# An antibody Fv against Caulobacter PilZ

The target was the pilus assembly protein PilZ from Caulobacter, or possibly one domain of it. The site lay mostly on beta strands and a neighbouring proline-rich loop.

Target sequence: MQNPGKVLCGVFAWDCIVRDQSDTGLRIQMLSSATPPGGFQLVDLATGYAHDVRVIWQKDRELGLRIIRSHDLRGLAPAALQTAKRIWQAGQGRVSAS

Starting Fv: VH: EVQLQESGPSLVKPSQTLSLTCSVTGDSIESDYWSWIRKFPGNKLEYMGYINSSHNTYYHPSLKSRISITRDTSKNQHYLQLSSVTTEDTATYYCANNAGDYWGEGTLVTVSA VL: DIVLTQSPATLSVTPGDSVSLSCRASQSVSGFLHWYQQKSHESPRLLIKYADERASGIPSRFSGSGSGTDFTLSINSVETEDFGMYFCQQDFFLPYTFGGGTKLEIK

Folding the sequences together gives this model.
Amino acid sequence: MQNPGKVLCGVFAWDCIVRDQSDTGLRIQMLSSATPPGGFQLVDLATGYAHDVRVIWQKDRELGLRIIRSHDLRGLAPAALQTAKRIWQAGQGRVSAS
Amino acid sequence: EVQLQESGPSLVKPSQTLSLTCSVTGDSIESDYWSWIRKFPGNKLEYMGYINSSHNTYYHPSLKSRISITRDTSKNQHYLQLSSVTTEDTATYYCANNAGDYWGEGTLVTVSA
Amino acid sequence: DIVLTQSPATLSVTPGDSVSLSCRASQSVSGFLHWYQQKSHESPRLLIKYADERASGIPSRFSGSGSGTDFTLSINSVETEDFGMYFCQQDFFLPYTFGGGTKLEIK
């Protein structure tokens, strides 16, 4: 799979590609040399889900992740998910001509 | 079962370098990040930094000029070096995995003339 | 840096009492808030991870709740082995930070 994603780390949002997903795991590729910490929130811009994840392994720019929990951003989102929801909504606007 | 054990000197003189080793035994499958944490007198905990399998590190900003975390994968060991120590570095030092399920027993390091 | 403020600083109870310990973060840490117990001369022991998930082997009398900035550790019917220090810890923002702790002691 080739879903565009964002790694949320503090105030930063780093670009990535979601390469694989299973029930319990994700494999992503970072689009920059930024090194995420051992745990972060991943926004899948295609599905509208945010995943709380823990890094299992890293090789070059590729990360293997364990899914801790998933949050559906497509409806009402609690206050704790507002940043993730804003990031997803901004990605949905990328097809506009502006 | 994963076990972590810190080792190194218990007494270090001011201005010297504190050097500690974390030895990991058993199957370690949950985390590729290894952390150092210290507990000061008075029960204050400070996260010092981590190293991952690609040798990328993070250091607490207050320590960045004095700290080094390295690893030897063949020995399954991680190392902490803290240079130019003062009595304010007296603490119990722990190593831990990324998830926090496994901690070493801790080693008290006293910095005293 | 994210400041985690734990209250109360000391909580004196008798075995059998039920208690709640508070941890408040200076900014939202989402669900990346964990609780540790530390008894004298022991290493920290992970009790609750991700706000509300008990770690392996932790008795059901321990539970956690909260999200964002306000988090609670609850102990239903305190047992004698529960006395000691309790710390919250966040790992959403670097540097990772710990709360100042709550001492649970016998009345």

All structures were computed, and each edit's effect was inferred from a predicted interface rather than measured. Numbering runs sequentially along each chain, not by an antibody scheme.

In the starting model, heavy-chain Y33 and Y50 lay against the target's P36–G38 loop, while CDR-H2 hydrogen-bonded to target Q58. Light-chain F32 covered target G39, F40 and D52, and light-chain D91 formed a salt bridge with target R54.

## CDR-L1 and the proline loop

Round 1 made light-chain S30->Y in CDR-L1. The predicted effect on affinity was strongly detrimental. Serine had only grazed target Q41 and A80, and with tyrosine the complex could not be placed reliably. The ring may have been too large for this edge of the site.

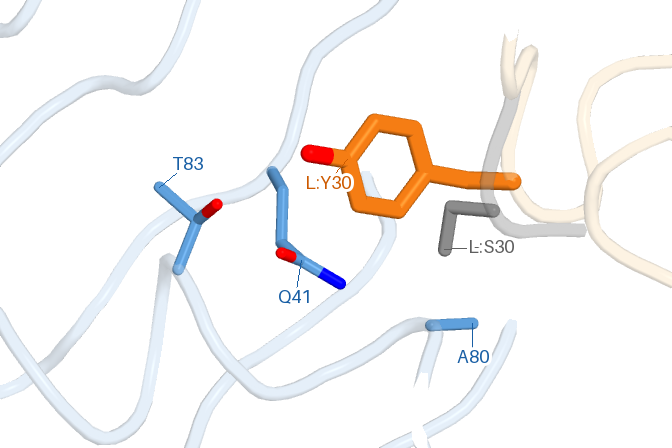
Light-chain S30->Y near target Q41, A80 and T83, with the old side chain gray, the new one orange and target residues blue. Each close-up shows one of several predicted models, with close polar atoms joined by dashes; the text goes by what most predictions agree on, which may be fewer bonds.

In round 2, heavy-chain Y50->R in CDR-H2 made the Fv a far poorer predicted binder than the running best. Tyrosine had rested on target P37, whereas arginine gave no dependable binding geometry. Aromatic faces stack well on proline, and a flexible, charged chain was probably a poor substitute.

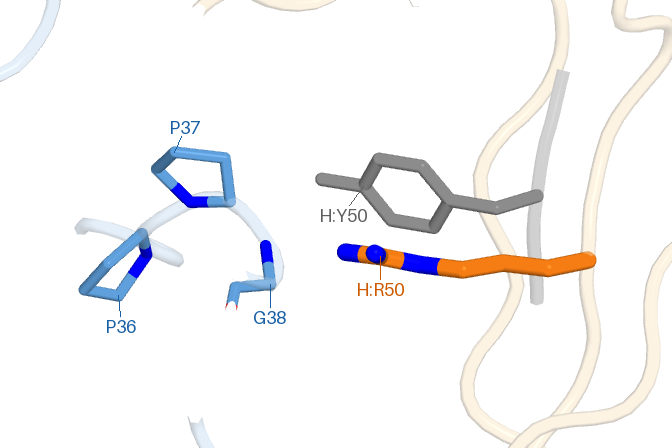
Heavy-chain Y50->R beside target P36, P37 and G38.

## The heavy-chain loops around target Q58

Round 3 tried heavy-chain D32->K in CDR-H1, which was predicted to bind about as well as the running best. Aspartate had brushed target I56 and W57, and lysine brushed only I56. Heavy-chain Y33 and Y50 gained contacts, but heavy-chain N98 lost its hydrogen bond to target R54, and light-chain D91 its salt bridge. These shifts may have offset each other.

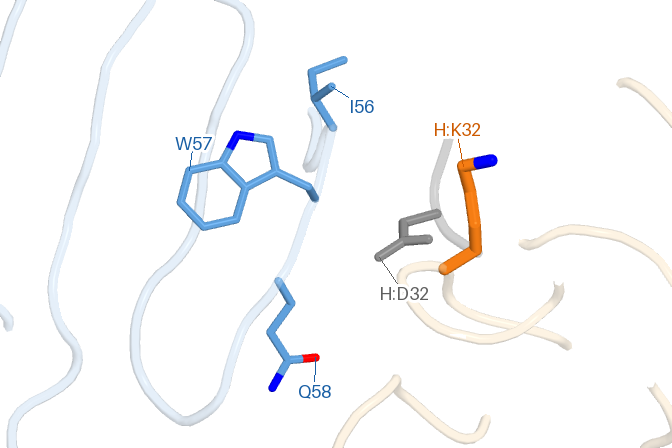
Heavy-chain D32->K near target I56, W57 and Q58.

Round 4's variant, heavy-chain E30->R, was expected to hold the target about as tightly as the running best. Glutamate's salt bridge to target R66 disappeared and arginine found no lasting partner, while light-chain S28 settled against target A80. The bridge seemed dispensable, as solvent-exposed ion pairs often are.

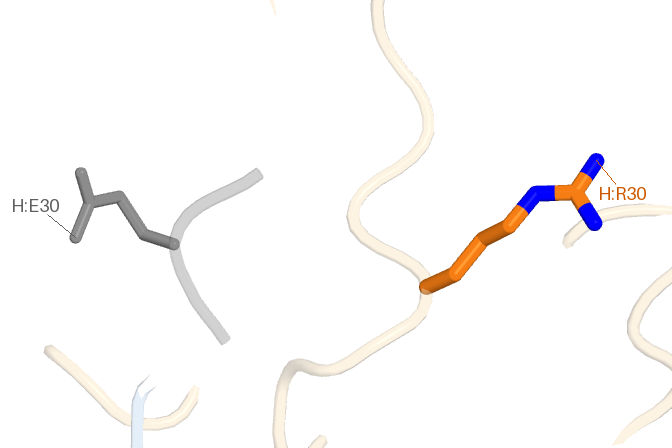
Heavy-chain E30->R, with the old binder laid onto the new pose and no target residue close enough to draw.

In round 5, heavy-chain S54->Q in CDR-H2 was affinity-neutral in the model. Glutamine kept serine's hydrogen bond to the backbone of target Q58 and also leaned on that residue, while heavy-chain N98 lost its bond to target R54. Either polar side chain apparently served.

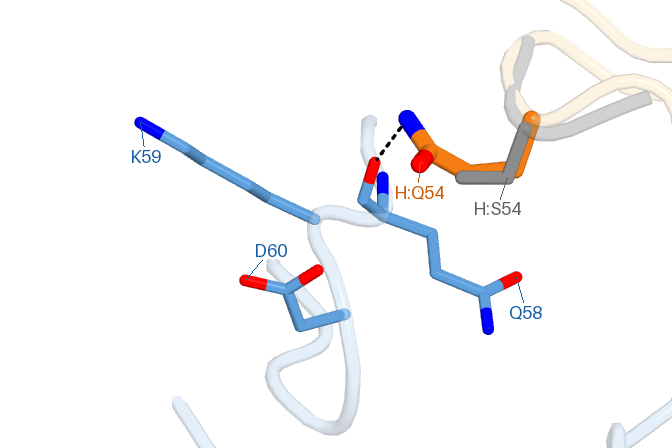
Heavy-chain S54->Q beside target Q58, K59 and D60.

Round 6 made heavy-chain S53->G, and the predicted effect on affinity was beneficial. Serine had scarcely reached target Q58, but glycine hydrogen-bonded to it through its own backbone. Heavy-chain S54 gained a further bond to Q58, and heavy-chain N98 one to the backbone of target V55. Removing the side chain probably let the loop sit closer, and this design became the running best.

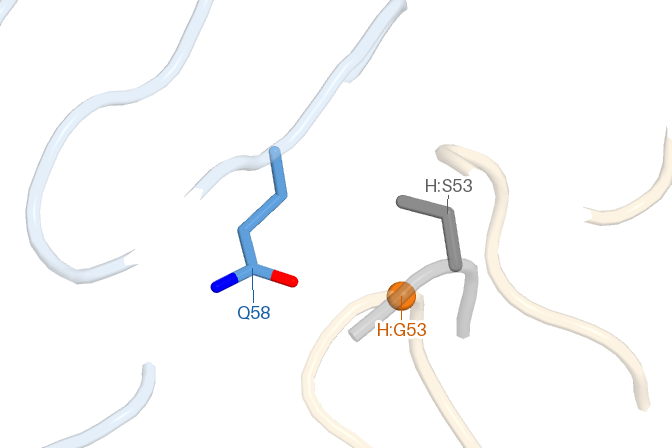
Heavy-chain S53->G next to target Q58.

In round 7, heavy-chain S31->N in CDR-H1 gave a binder modelled as equivalent to the running best. Both residues lay against target W57 and made a backbone-to-backbone hydrogen bond with target Q58. That bond needs no particular side chain, and asparagine added nothing new.

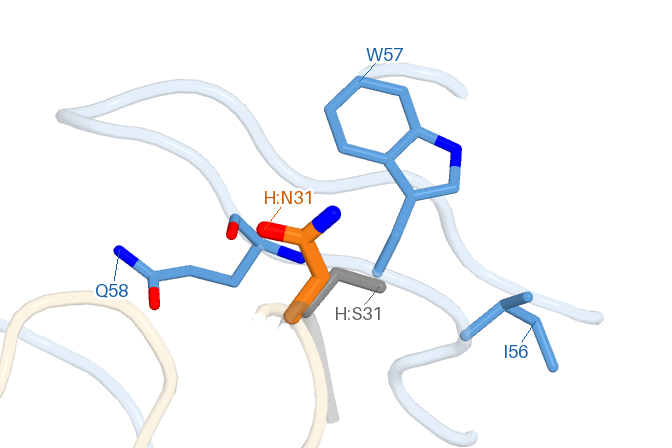
Heavy-chain S31->N near target I56, W57 and Q58.

Round 8's heavy-chain Y33->V was predicted to bind far worse than the running best. Tyrosine had hydrogen-bonded to the backbone of target P36 while covering P37, G38 and V55. With valine, the model found no convincing complex. Valine lacks both the hydroxyl and the broad ring, so either loss could have mattered.

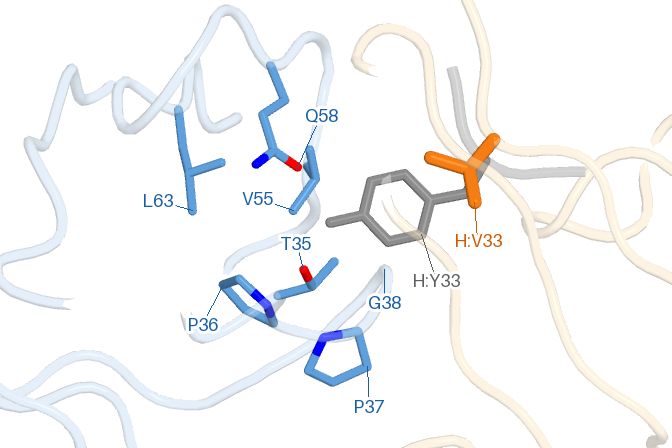
Heavy-chain Y33->V among target T35, P36, P37, G38, V55, Q58 and L63.

Round 9's variant, heavy-chain D32->W, was expected to bind much less tightly than the running best. Aspartate had been in slight contact with target V55, and tryptophan left the pose uncertain. Since lysine had been tolerated here, the likelier problem was the rigid bulk of the indole rather than loss of the negative charge.

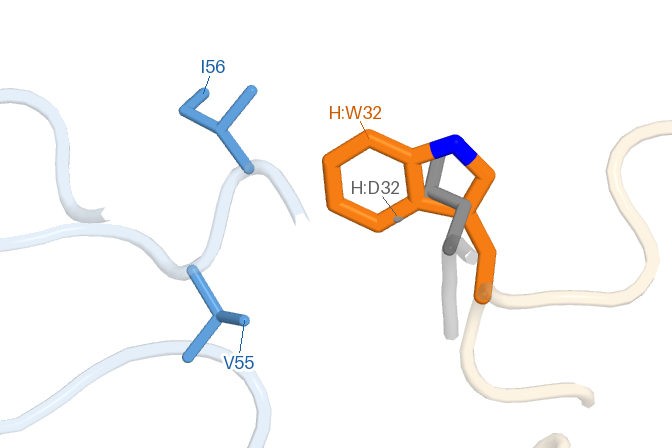
Heavy-chain D32->W near target V55 and I56.

## Around the proline loop and the strands

In round 10, light-chain L94->I in CDR-L3 was a strongly affinity-reducing change in the model. Leucine had only skimmed target P37, yet its isomer yielded no trustworthy pose. The contacts did not explain this, though branching next to the backbone might have disturbed the loop.

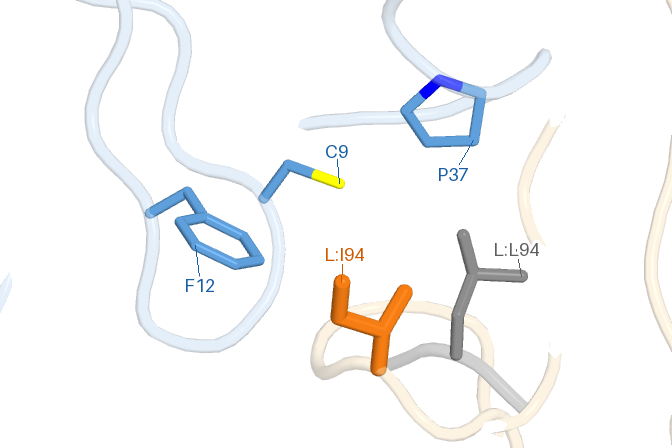
Light-chain L94->I near target C9, F12 and P37.

Round 11 made heavy-chain S31->Y, with a beneficial predicted effect on affinity. Tyrosine retained the contact with target W57 and the backbone bond to Q58, and also lay against target K59, although heavy-chain N56 left target T35. The ring probably reached the lysine's hydrocarbon stem, which serine and asparagine had not. The edit was carried forward alongside heavy-chain S53->G.

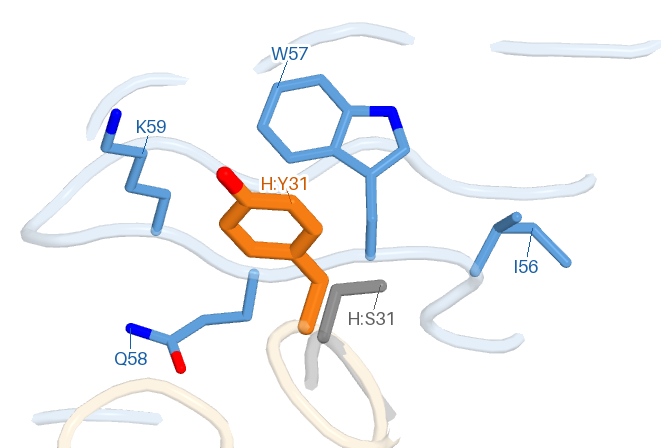
Heavy-chain S31->Y beside target I56, W57, Q58 and K59.

In round 12, heavy-chain A99->S in CDR-H3 left predicted binding level with the running best. Neither residue held a persistent contact with the target, so the new hydroxyl had no partner there. Heavy-chain N56 returned to target T35 without evident benefit.

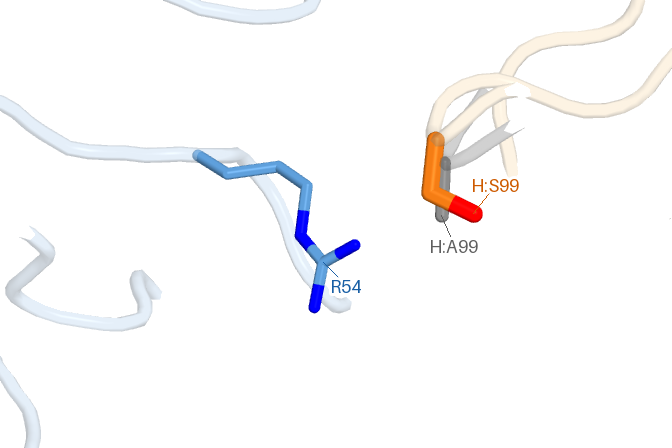
Heavy-chain A99->S near target R54.

Round 13's heavy-chain G53->E was computed to bind far worse than the running best. Glycine's backbone bond to target Q58 vanished, and glutamate made no stable contact. Heavy-chain Y31 lost its bond to Q58 and its contact with target K59, and heavy-chain Y50 came off target P37, while light-chain F93 picked up target G10. Together with the serine result, this suggested that a side chain here hindered close approach.

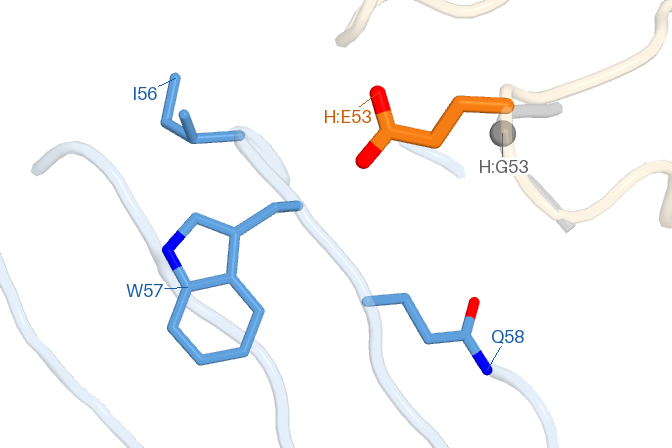
Heavy-chain G53->E near target I56, W57 and Q58, with the old binder laid onto the new pose.

Round 14's variant, heavy-chain Y50->K, was expected to bind much more weakly than the running best. Tyrosine had been lying on target P37, and lysine, like arginine, produced no well-defined complex. Both results fitted a preference for a ring over a cation, though no other substitutions were tested here.

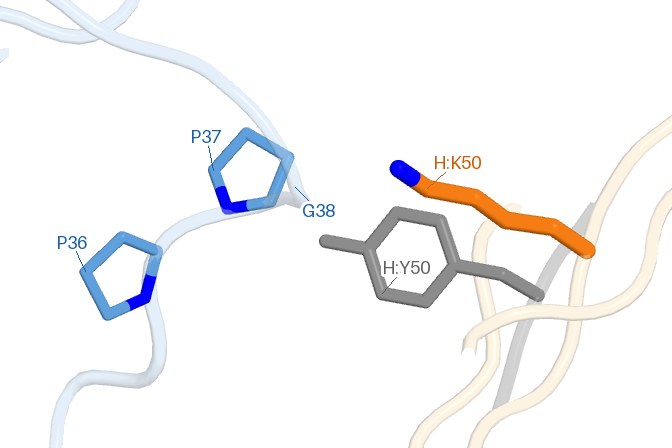
Heavy-chain Y50->K beside target P36, P37 and G38.

In round 15, light-chain G31->S in CDR-L1 was an affinity-enhancing change in the model. Glycine had made only glancing contact with target D52 and R69, whereas serine hydrogen-bonded to D52. A small hydroxyl donor suits a carboxylate, which plausibly explained the gain. This design became the running best.

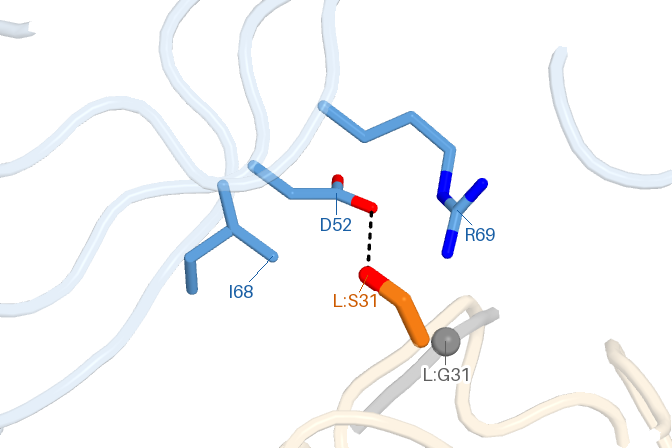
Light-chain G31->S near target D52, I68 and R69.

Round 16 revisited heavy-chain D32->K, and no appreciable effect on affinity was predicted. Lysine lay more fully against target I56 than aspartate had, but heavy-chain Y31 lost its contact with target W57. The exchange seemed even, and aspartate stayed.

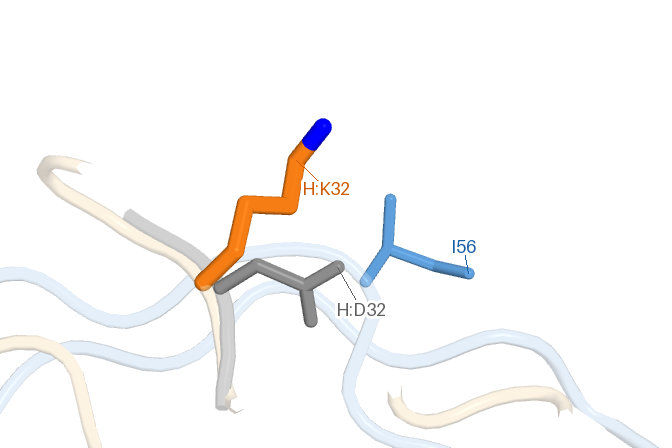
Heavy-chain D32->K next to target I56.

## The whole interface

The best design combined heavy-chain S31->Y + S53->G with light-chain G31->S. It was predicted to bind far better than the start, with a confidently modelled interface.

Final Fv: VH: EVQLQESGPSLVKPSQTLSLTCSVTGDSIEYDYWSWIRKFPGNKLEYMGYINGSHNTYYHPSLKSRISITRDTSKNQHYLQLSSVTTEDTATYYCANNAGDYWGEGTLVTVSA VL: DIVLTQSPATLSVTPGDSVSLSCRASQSVSSFLHWYQQKSHESPRLLIKYADERASGIPSRFSGSGSGTDFTLSINSVETEDFGMYFCQQDFFLPYTFGGGTKLEIK

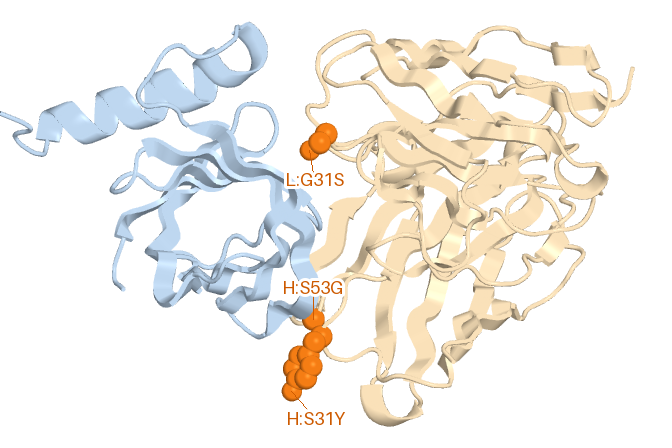
The final complex, with the target pale blue, the binder pale orange and side chains that differ from the start as orange spheres.

The predictions favored keeping tyrosines at heavy-chain 33 and 50 against the target's proline loop. Along target W57–K59, they favored an aromatic ring at heavy-chain 31, glycine at 53 and a polar residue at 54, with backbone hydrogen bonds gripping Q58. At target D52, they favored a small donor, with serines at light-chain 30 and 31 both bonding to it in the final model.

Other contacts came from positions never edited. Light-chain F32 covered target G39, F40, D52, V53 and I68. Heavy-chain N98 and light-chain Y50 and D91 engaged target R54, and light-chain E53 paired with target R66.

Reversing the charge at heavy-chain 30 or 32 made little predicted difference. The changes the predictions argued against were large rings at light-chain 30 or heavy-chain 32, cations at heavy-chain 50, valine at heavy-chain 33, glutamate at heavy-chain 53 and isoleucine at light-chain 94.